Designing a nanobody against a VOC family protein

How does a binder hold on to a surface that is partly greasy, partly acidic and partly bare backbone? That was the problem posed by this site on a VOC family protein from Chloroflexota, where strands mix hydrophobic and polar side chains and the nearby loops carry glycines and aspartates.

The target sequence: MPKVVHFELPFDDAERANRFYADVFGWQLSKWDGPEEYYLQNTGGDDEPYGIGGALISRGAAVNSGGTLVVINVDDLDAYVAKVTAAGCEIVTPRTPIPGVGHFANFRDTEGNVVGMFMDDDNAA

The starting nanobody: QLQLVESGGGLVQAGGSMRLSCAASRNTYLIKMGWHRQAPGKQRELVAKIFADEINYADSVKGRFTISRDNTKNTVYLQMNSLKVEDTAVYYCAAVESPFLPKYWGQGTQVTVSS

Structure prediction before any mutation:
């Protein structure tokens, strides 16, 4: 069954946004050491698994510029792209590989929200 | 950045058992963790992966290998039972912190199964 497995929240000020979530909700920040500003957020507990992990991303890089991106894990990305298209929805980002990790695609739902889909594929090129 | 250190490899007789450990520098529950292996002259292949409560195995190891996690130690384990000579490989711990980011790899630990 497809499940939400990741989220992205856009920020305009990285320090302000990261401080807010750390101070208010106790989220633990891990900044990705790549070229993009991507702040991974640990929303889980020490002893018990909680919540869904995600990241804060700059608004200019966010595909859903005015809102949150949620990412749904699927076992067959092409099949779900077909289902989404048959339901009358637009594919905003076509199937895109992340090498060694998998493939993603983004769509606009019936309400205008941009939503991501991700399929695991350790052989993605 | 996330750091991964494998341990537990070595020499074992066919039919034997061995447990590999992957110690991470932070909690791994919300990180997709996996074990891969690479035999000489072959491509690296997935062995097992765990994300939250979801676990997947390669067909070649189902019923023989078990992946598990101890969140209090930030450690992921691979219990390998009924080992075969073809299980001989360097075993790598890997992590995916986000579906949009590159995979991290440990340095690897050698497992040698003798007949």
């Amino acid at each position: 069954m497809p499940k939400v497995v990741h989220f992205e929240l856009p920020f305009d000020d990285a320090e302000r946004a990261n401080r807010f979530y750390a101070d208010v909700f106790g989220w633990q920040l891990s900044k990705w050491d790549g070229p993009e500003e991507y702040y991974l957020q640990n929303t889980g507990g020490d002893d018990e698994p909680y919540g869904i992990g995600g990241a804060l991303i700059s608004r200019g890089a966010a595909v859903n510029s005015g809102g949150t991106l949620v990412v749904i894990n699927v076992d067959d990305l092409d099949a779900y792209v077909a289902k989404v298209t048959a339901a009358g929805c637009e594919i905003v980002t076509p199937r895109t590989p992340i090498p060694g990790v998998g493939h993603f695609a983004n769509f606009r739902d019936t309400e205008g929200n941009v939503v991501g889909m991700f399929m695991d594929d350790d052989n993605a090129a | 950045q996330l750091q991964l250190v494998e341990s537990g490899g070595g020499l074992v007789q066919a039919g034997g058992s061995m447990r590999l450990s992957c110690a991470a520098s932070r909690n791994t529950y919300l990180i997709k963790m996996g074990w891969h292996r690479q035999a000489p002259g072959k491509q690296r292949e997935l062995v097992a992966k765990i994300f939250a409560d979801e676990i997947n195995y390669a067909d070649s190891v189902k019923g023989r290998f078990t992946i598990s996690r101890d969140n209090t130690k930030n450690t992921v384990y691979l219990q390998m039972n009924s080992l075969k000579v073809e299980d001989t490989a360097v075993y790598y711990c890997a992590a995916v912190e986000s579906p949009f980011l590159p995979k991290y790899w440990g340095q690897g630990t050698q497992v040698t199964v003798s007949s």

Every structure and verdict here came from a computer prediction, and none from a laboratory measurement. Residues are numbered sequentially along each chain, not by an antibody scheme, and all mutations are in the binder.

1. The first variant combined E54D, F100Y and Y104L. In CDR3, Phe100 lay against target His6, Glu8, Leu69, Val71 and Phe104, and Tyr104 grazed target Trp32; Glu54 in CDR2 had no steady partner. Predicted binding improved, and all three were kept. Tyr100 held the same neighbors and added a hydrogen bond to target Asn106, although binder Lys49 lost its salt bridge to target Asp120. The hydroxyl may have helped, but so may either other mutation.

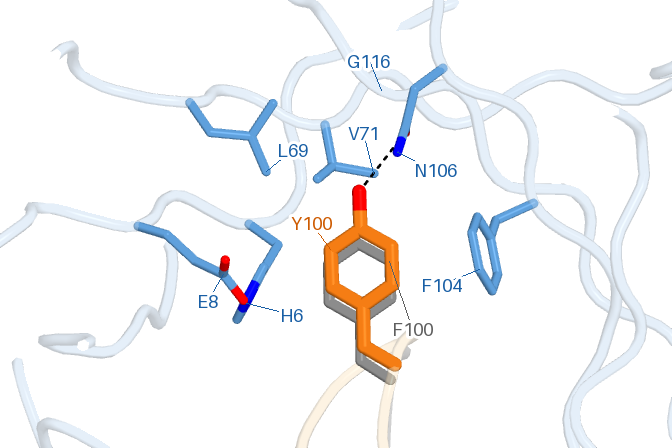
F100Y beside target His6, Glu8, Phe104 and Asn106, with the old side chain gray, the new one orange and target residues blue. Throughout, dashed lines are the polar contacts of just the one model drawn; the text goes by what most predictions agree on, which may be fewer bonds.

2. Next came D54E, P99I and L104Y. Of the old residues, only Pro99 in CDR3 had steady contacts, with target His6 and Phe118. By the model, this variant was far less likely to bind. It could not be placed reliably, leaving no contacts to interpret; perhaps the loop depended on proline's restricted backbone.

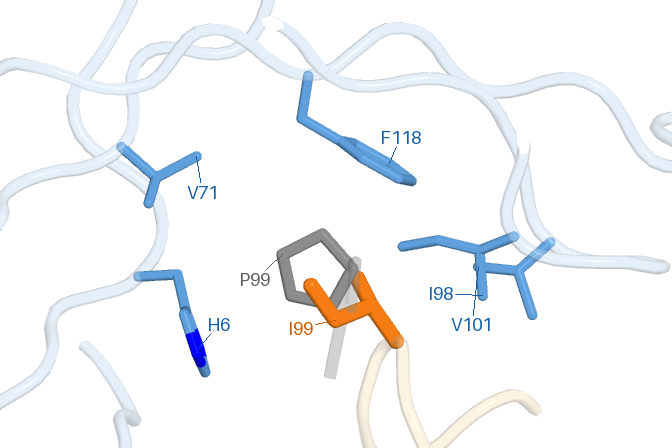
P99I with target His6, Val71 and Phe118.

3. This variant carried D53G, S98G and P102E. Ser98 in CDR3 hydrogen-bonded to target Tyr38, Pro102 brushed target Trp32, Ile98 and Val101, and Asp53 in CDR2 made no lasting contact. Predicted binding was reduced. Gly98 only grazed target His6, and Glu102 gained nothing. The missing hydrogen bond and a floppier loop are both plausible causes.

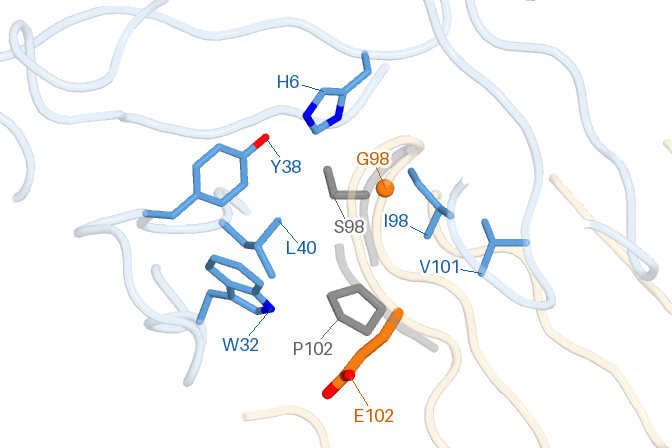
S98G and P102E with target His6, Trp32, Tyr38 and Val101.

4. Y29K was made alone, in CDR1, where Tyr29 leaned on target Pro49 and hydrogen-bonded to its backbone. It was predicted to boost binding and was carried forward. Lys29 settled along the target loop, hydrogen-bonding to the backbones of Gly44, Gly45, Glu48 and Tyr50, and the binder's Lys49 regained its bridge to target Asp120. A flexible side chain ending in an amine probably suited those backbone carbonyls.

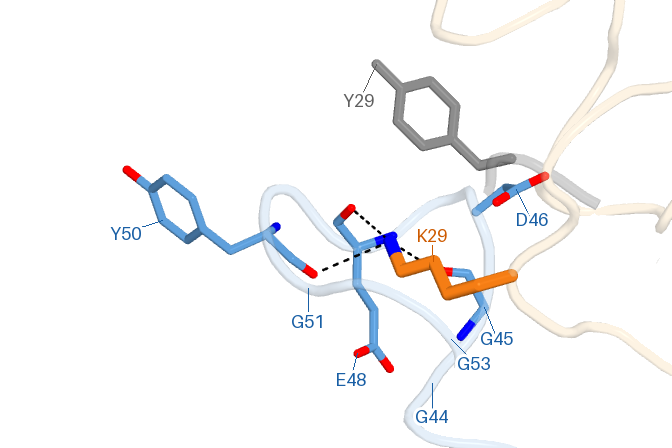
Y29K near target Gly44, Gly45, Glu48 and Tyr50, with the old binder laid onto the new pose.

5. A52V was paired with Y100F. Ala52 in CDR2 scarcely reached target Asn73, while Tyr100 sat among target His6, Glu8, Leu69, Val71 and Phe104. The result was a better predicted binder, which became the best design so far. Val52 now rested on target Val5, and Phe100 kept the ring's neighbors. Added hydrophobic contact may explain the gain, and the hydroxyl, no longer bonded to target Asn106, appeared dispensable.

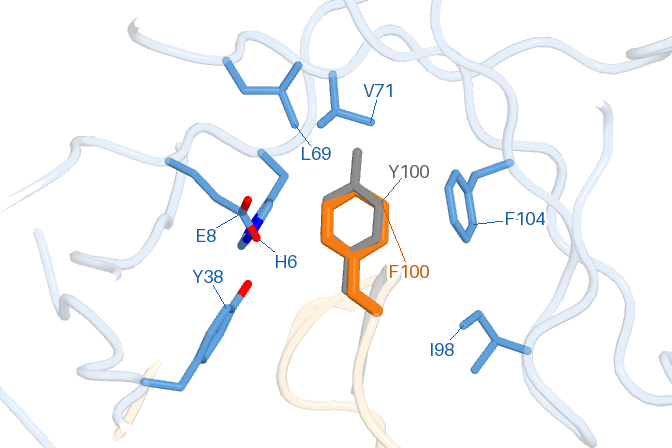
Y100F among target His6, Glu8, Leu69, Val71 and Phe104.

6. S98I and P99Q changed adjacent CDR3 residues: the serine bonded to target His6 and Tyr38, and the proline against target His6 and Phe118. Predicted binding fell sharply. No dependable binding arrangement emerged, possibly because the loop had lost both a small hydrogen-bonding group and a rigid bend.

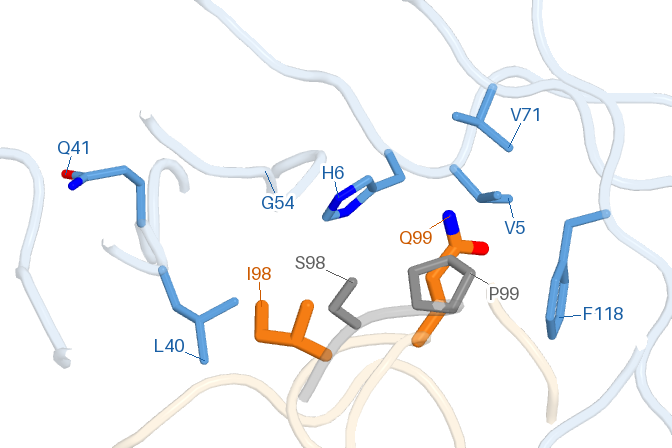
S98I and P99Q with target His6, Leu40 and Phe118.

7. N27L, D53E and P99Y touched all three CDRs. Asn27 hydrogen-bonded to target Gln28, Asn42 and Asp46, Asp53 formed a salt bridge with target Lys3, and Pro99 met target His6 and Phe118. The model rated this variant less likely to bind. Tyr99 retained proline's partners and added target Val5, but Leu27 had no steady contact and Glu53 lacked the bridge. Those polar losses may have mattered as much as the proline.

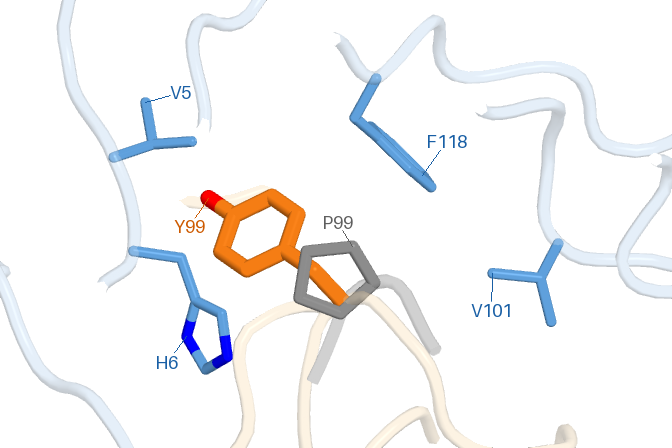
P99Y with target Val5, His6, Val101 and Phe118.

8. K49L came with P102A. Lys49 in CDR2 formed salt bridges with target Asp120 and Asp122, and Pro102 lay on target Trp32. Together they were predicted to diminish binding greatly. Leu49 just brushed target Asp120, as Ala102 did target Val101. Removing a positive charge beside two carboxylates was a likely cost, though it was not tested alone.

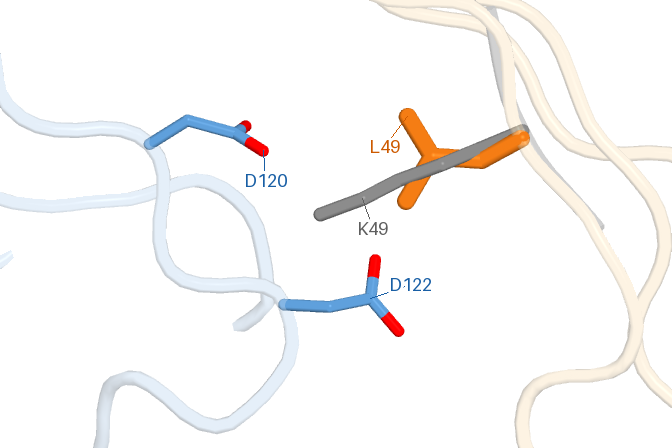
K49L with target Asp120 and Asp122.

9. Back in CDR1, R26S was joined by K29Y. Arg26 grazed target Ser30; Lys29 by now lay against target Asn42, Tyr50 and Gly53 and bonded to the backbone of target Gly51. Predicted binding improved, and both mutations stayed. Ser26 had no steady partner, while Tyr29 made a backbone-to-backbone hydrogen bond with target Gln41 and nestled against target Thr43, Tyr50 and Gly53. Binder Thr28 also reached target Leu40. Tyrosine thus sat differently than at the start, suggesting that its value depended on the surrounding loop.

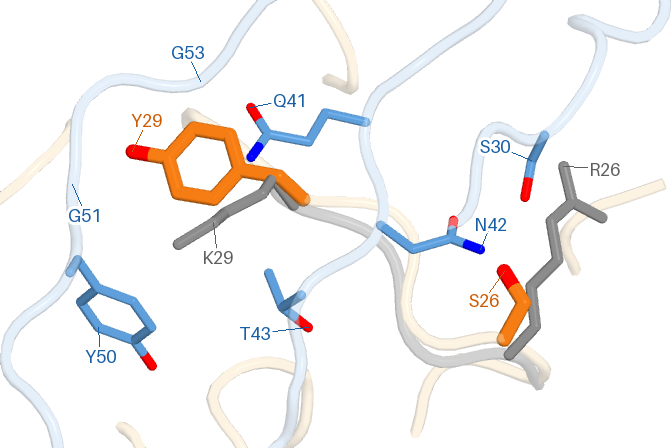
R26S and K29Y with target Ser30, Gln41, Thr43 and Tyr50.

10. T28L and Y29L replaced that tyrosine, seated on the target loop, and Thr28, which touched target Leu40 and hydrogen-bonded to target Asn42. This was a much poorer predicted binder. The nanobody shifted, with Leu28 hardly reaching target Asn42 and Leu29 moving to target Gly44 and Pro49. Binder Lys32 and Lys49 each lost a salt bridge, so CDR1 may have helped position the whole interface.

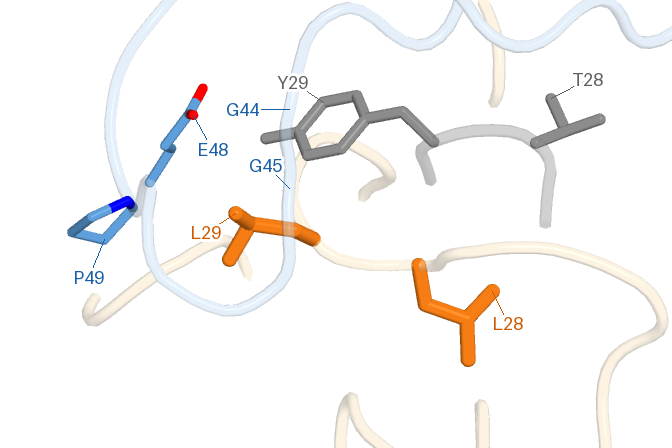
T28L and Y29L near target Gly44, Gly45, Glu48 and Pro49, with the old binder laid onto the new pose.

11. Y29T and P99S altered the tyrosine against target Thr43, Tyr50 and Gly53 and the proline against target His6 and Phe118. Binding became far less likely, by the model. With no trustworthy placement of the binder, we can only suspect that smaller polar residues unsettled one or both loops.

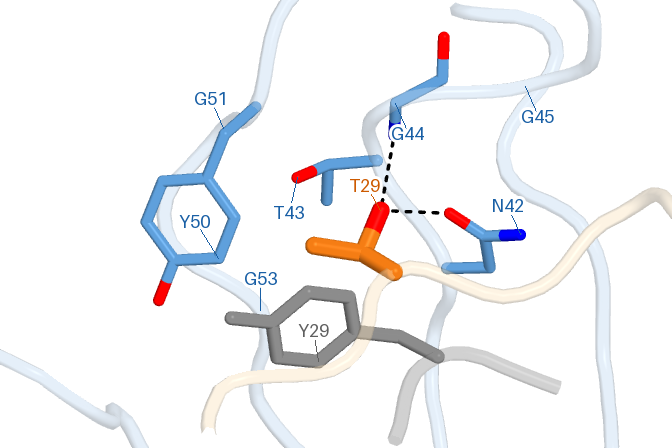
Y29T with target Asn42, Thr43, Tyr50 and Gly53.

12. Then came N27Y and F51W. Asn27 hydrogen-bonded through its backbone to target Thr43, and Phe51 in CDR2 rested on target Asn73, Phe118 and Asp120. Predicted binding declined. Trp51 kept those partners and even hydrogen-bonded to target Asn73, while Tyr27 traded its backbone bonds for contact with target Gln28 and Asp46. That trade, or tryptophan's bulk, may have outweighed the new bond.

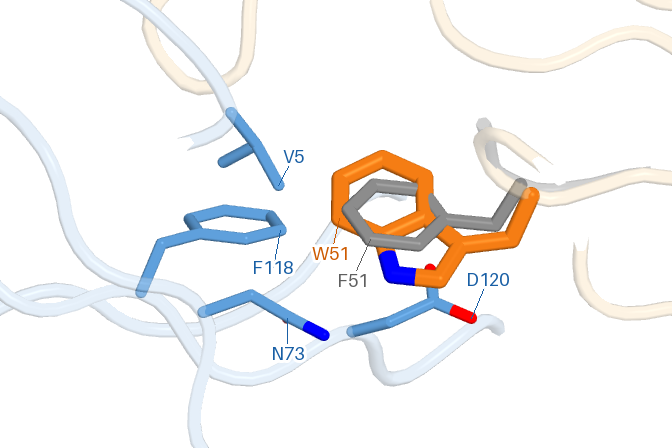
F51W with target Val5, Asn73, Phe118 and Asp120.

13. F51R changed only the ring lying on target Asn73, Phe118 and Asp120. It was predicted to diminish binding severely. Arg51 found no steady partner despite the nearby aspartate, and binder Ile31 and Val52 both lost target Val5. A flat, nonpolar surface apparently served this spot better than a flexible positive charge.

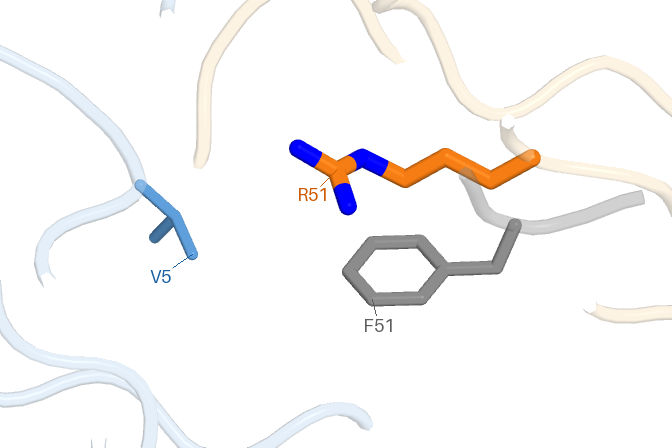
F51R near target Val5, with the old binder laid onto the new pose.

14. F100H was combined with K103R. Phe100 occupied the pocket lined by target His6, Glu8, Leu69, Val71 and Phe104; Lys103 bonded to the backbone of target Gly100 and paired with target Asp122. Predicted binding was essentially unchanged, and the best design so far stood. His100 kept target Phe104 and hydrogen-bonded to target Glu8, while Arg103 kept the backbone bond without the salt bridge. New polar contact may have offset the losses.

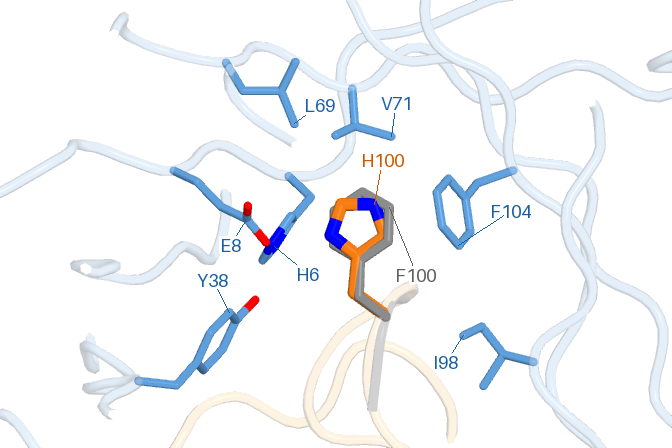
F100H among target Glu8, Leu69, Val71 and Phe104.

15. Y29A and S98D replaced the tyrosine on target Thr43, Tyr50 and Gly53 and the serine bonded to target Tyr38. A far poorer predicted binder resulted. Ala29 touched only target Asn42, whereas Asp98 hydrogen-bonded to target His6 and Tyr38 and lay against target Leu40. Losing the ring, partly burying a charge, or both could account for the drop.

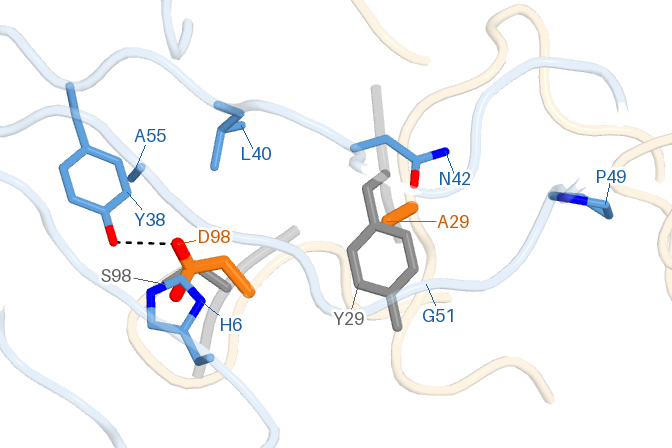
Y29A and S98D with target His6, Tyr38, Leu40 and Asn42.

16. K49Y and K103N exchanged two lysines: Lys49 paired with target Asp120 and Asp122, and Lys103 with target Asp122 and the backbone of target Gly100. Predicted binding was greatly reduced. The model found no convincing arrangement, but the result fits the idea that this acidic patch favors positive partners.

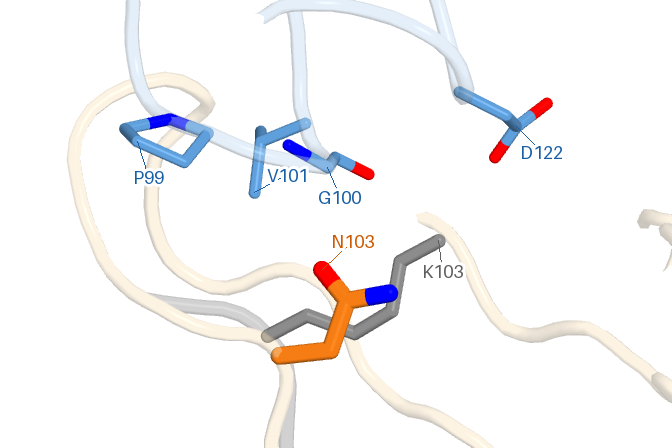
K103N near target Gly100, Val101 and Asp122, with the variant laid onto the earlier design's pose.

The best design overall was variant 9, a far better predicted binder than the start, with a confidently modelled interface. It carried R26S, A52V, E54D and Y104L; positions 29 and 100 had returned to their original residues.

Its sequence: QLQLVESGGGLVQAGGSMRLSCAASSNTYLIKMGWHRQAPGKQRELVAKIFVDDINYADSVKGRFTISRDNTKNTVYLQMNSLKVEDTAVYYCAAVESPFLPKLWGQGTQVTVSS

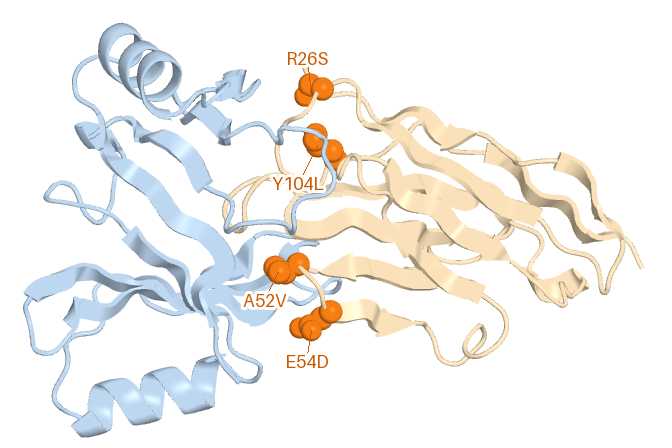
The final complex, with the target pale blue, the binder pale orange and side chains that differ from the start as orange spheres.

So what does this target want? In the binder's CDR3, the predictions favored a small hydroxyl at 98 for target Tyr38, proline at 99 against target His6 and Phe118, and an aromatic ring at 100, where phenylalanine, tyrosine and histidine all appeared acceptable. Binder Leu101 covered target Trp32, Tyr38 and Leu40.

In CDR2 they favored phenylalanine at 51 and valine at 52, the latter on target Val5. Binder lysines at 32, 49 and 103 answered the acidic patch of target Asp120 and Asp122. CDR1 did best with hydrogen-bonding Asn27 and Thr28 and, depending on context, tyrosine or lysine at 29.

The clearest thing to avoid was arginine at 51. With less certainty, because those mutations came in groups, the predictions also argued against replacing Ser98 or Pro99, neutralizing Lys49, or shortening residue 29 of the binder.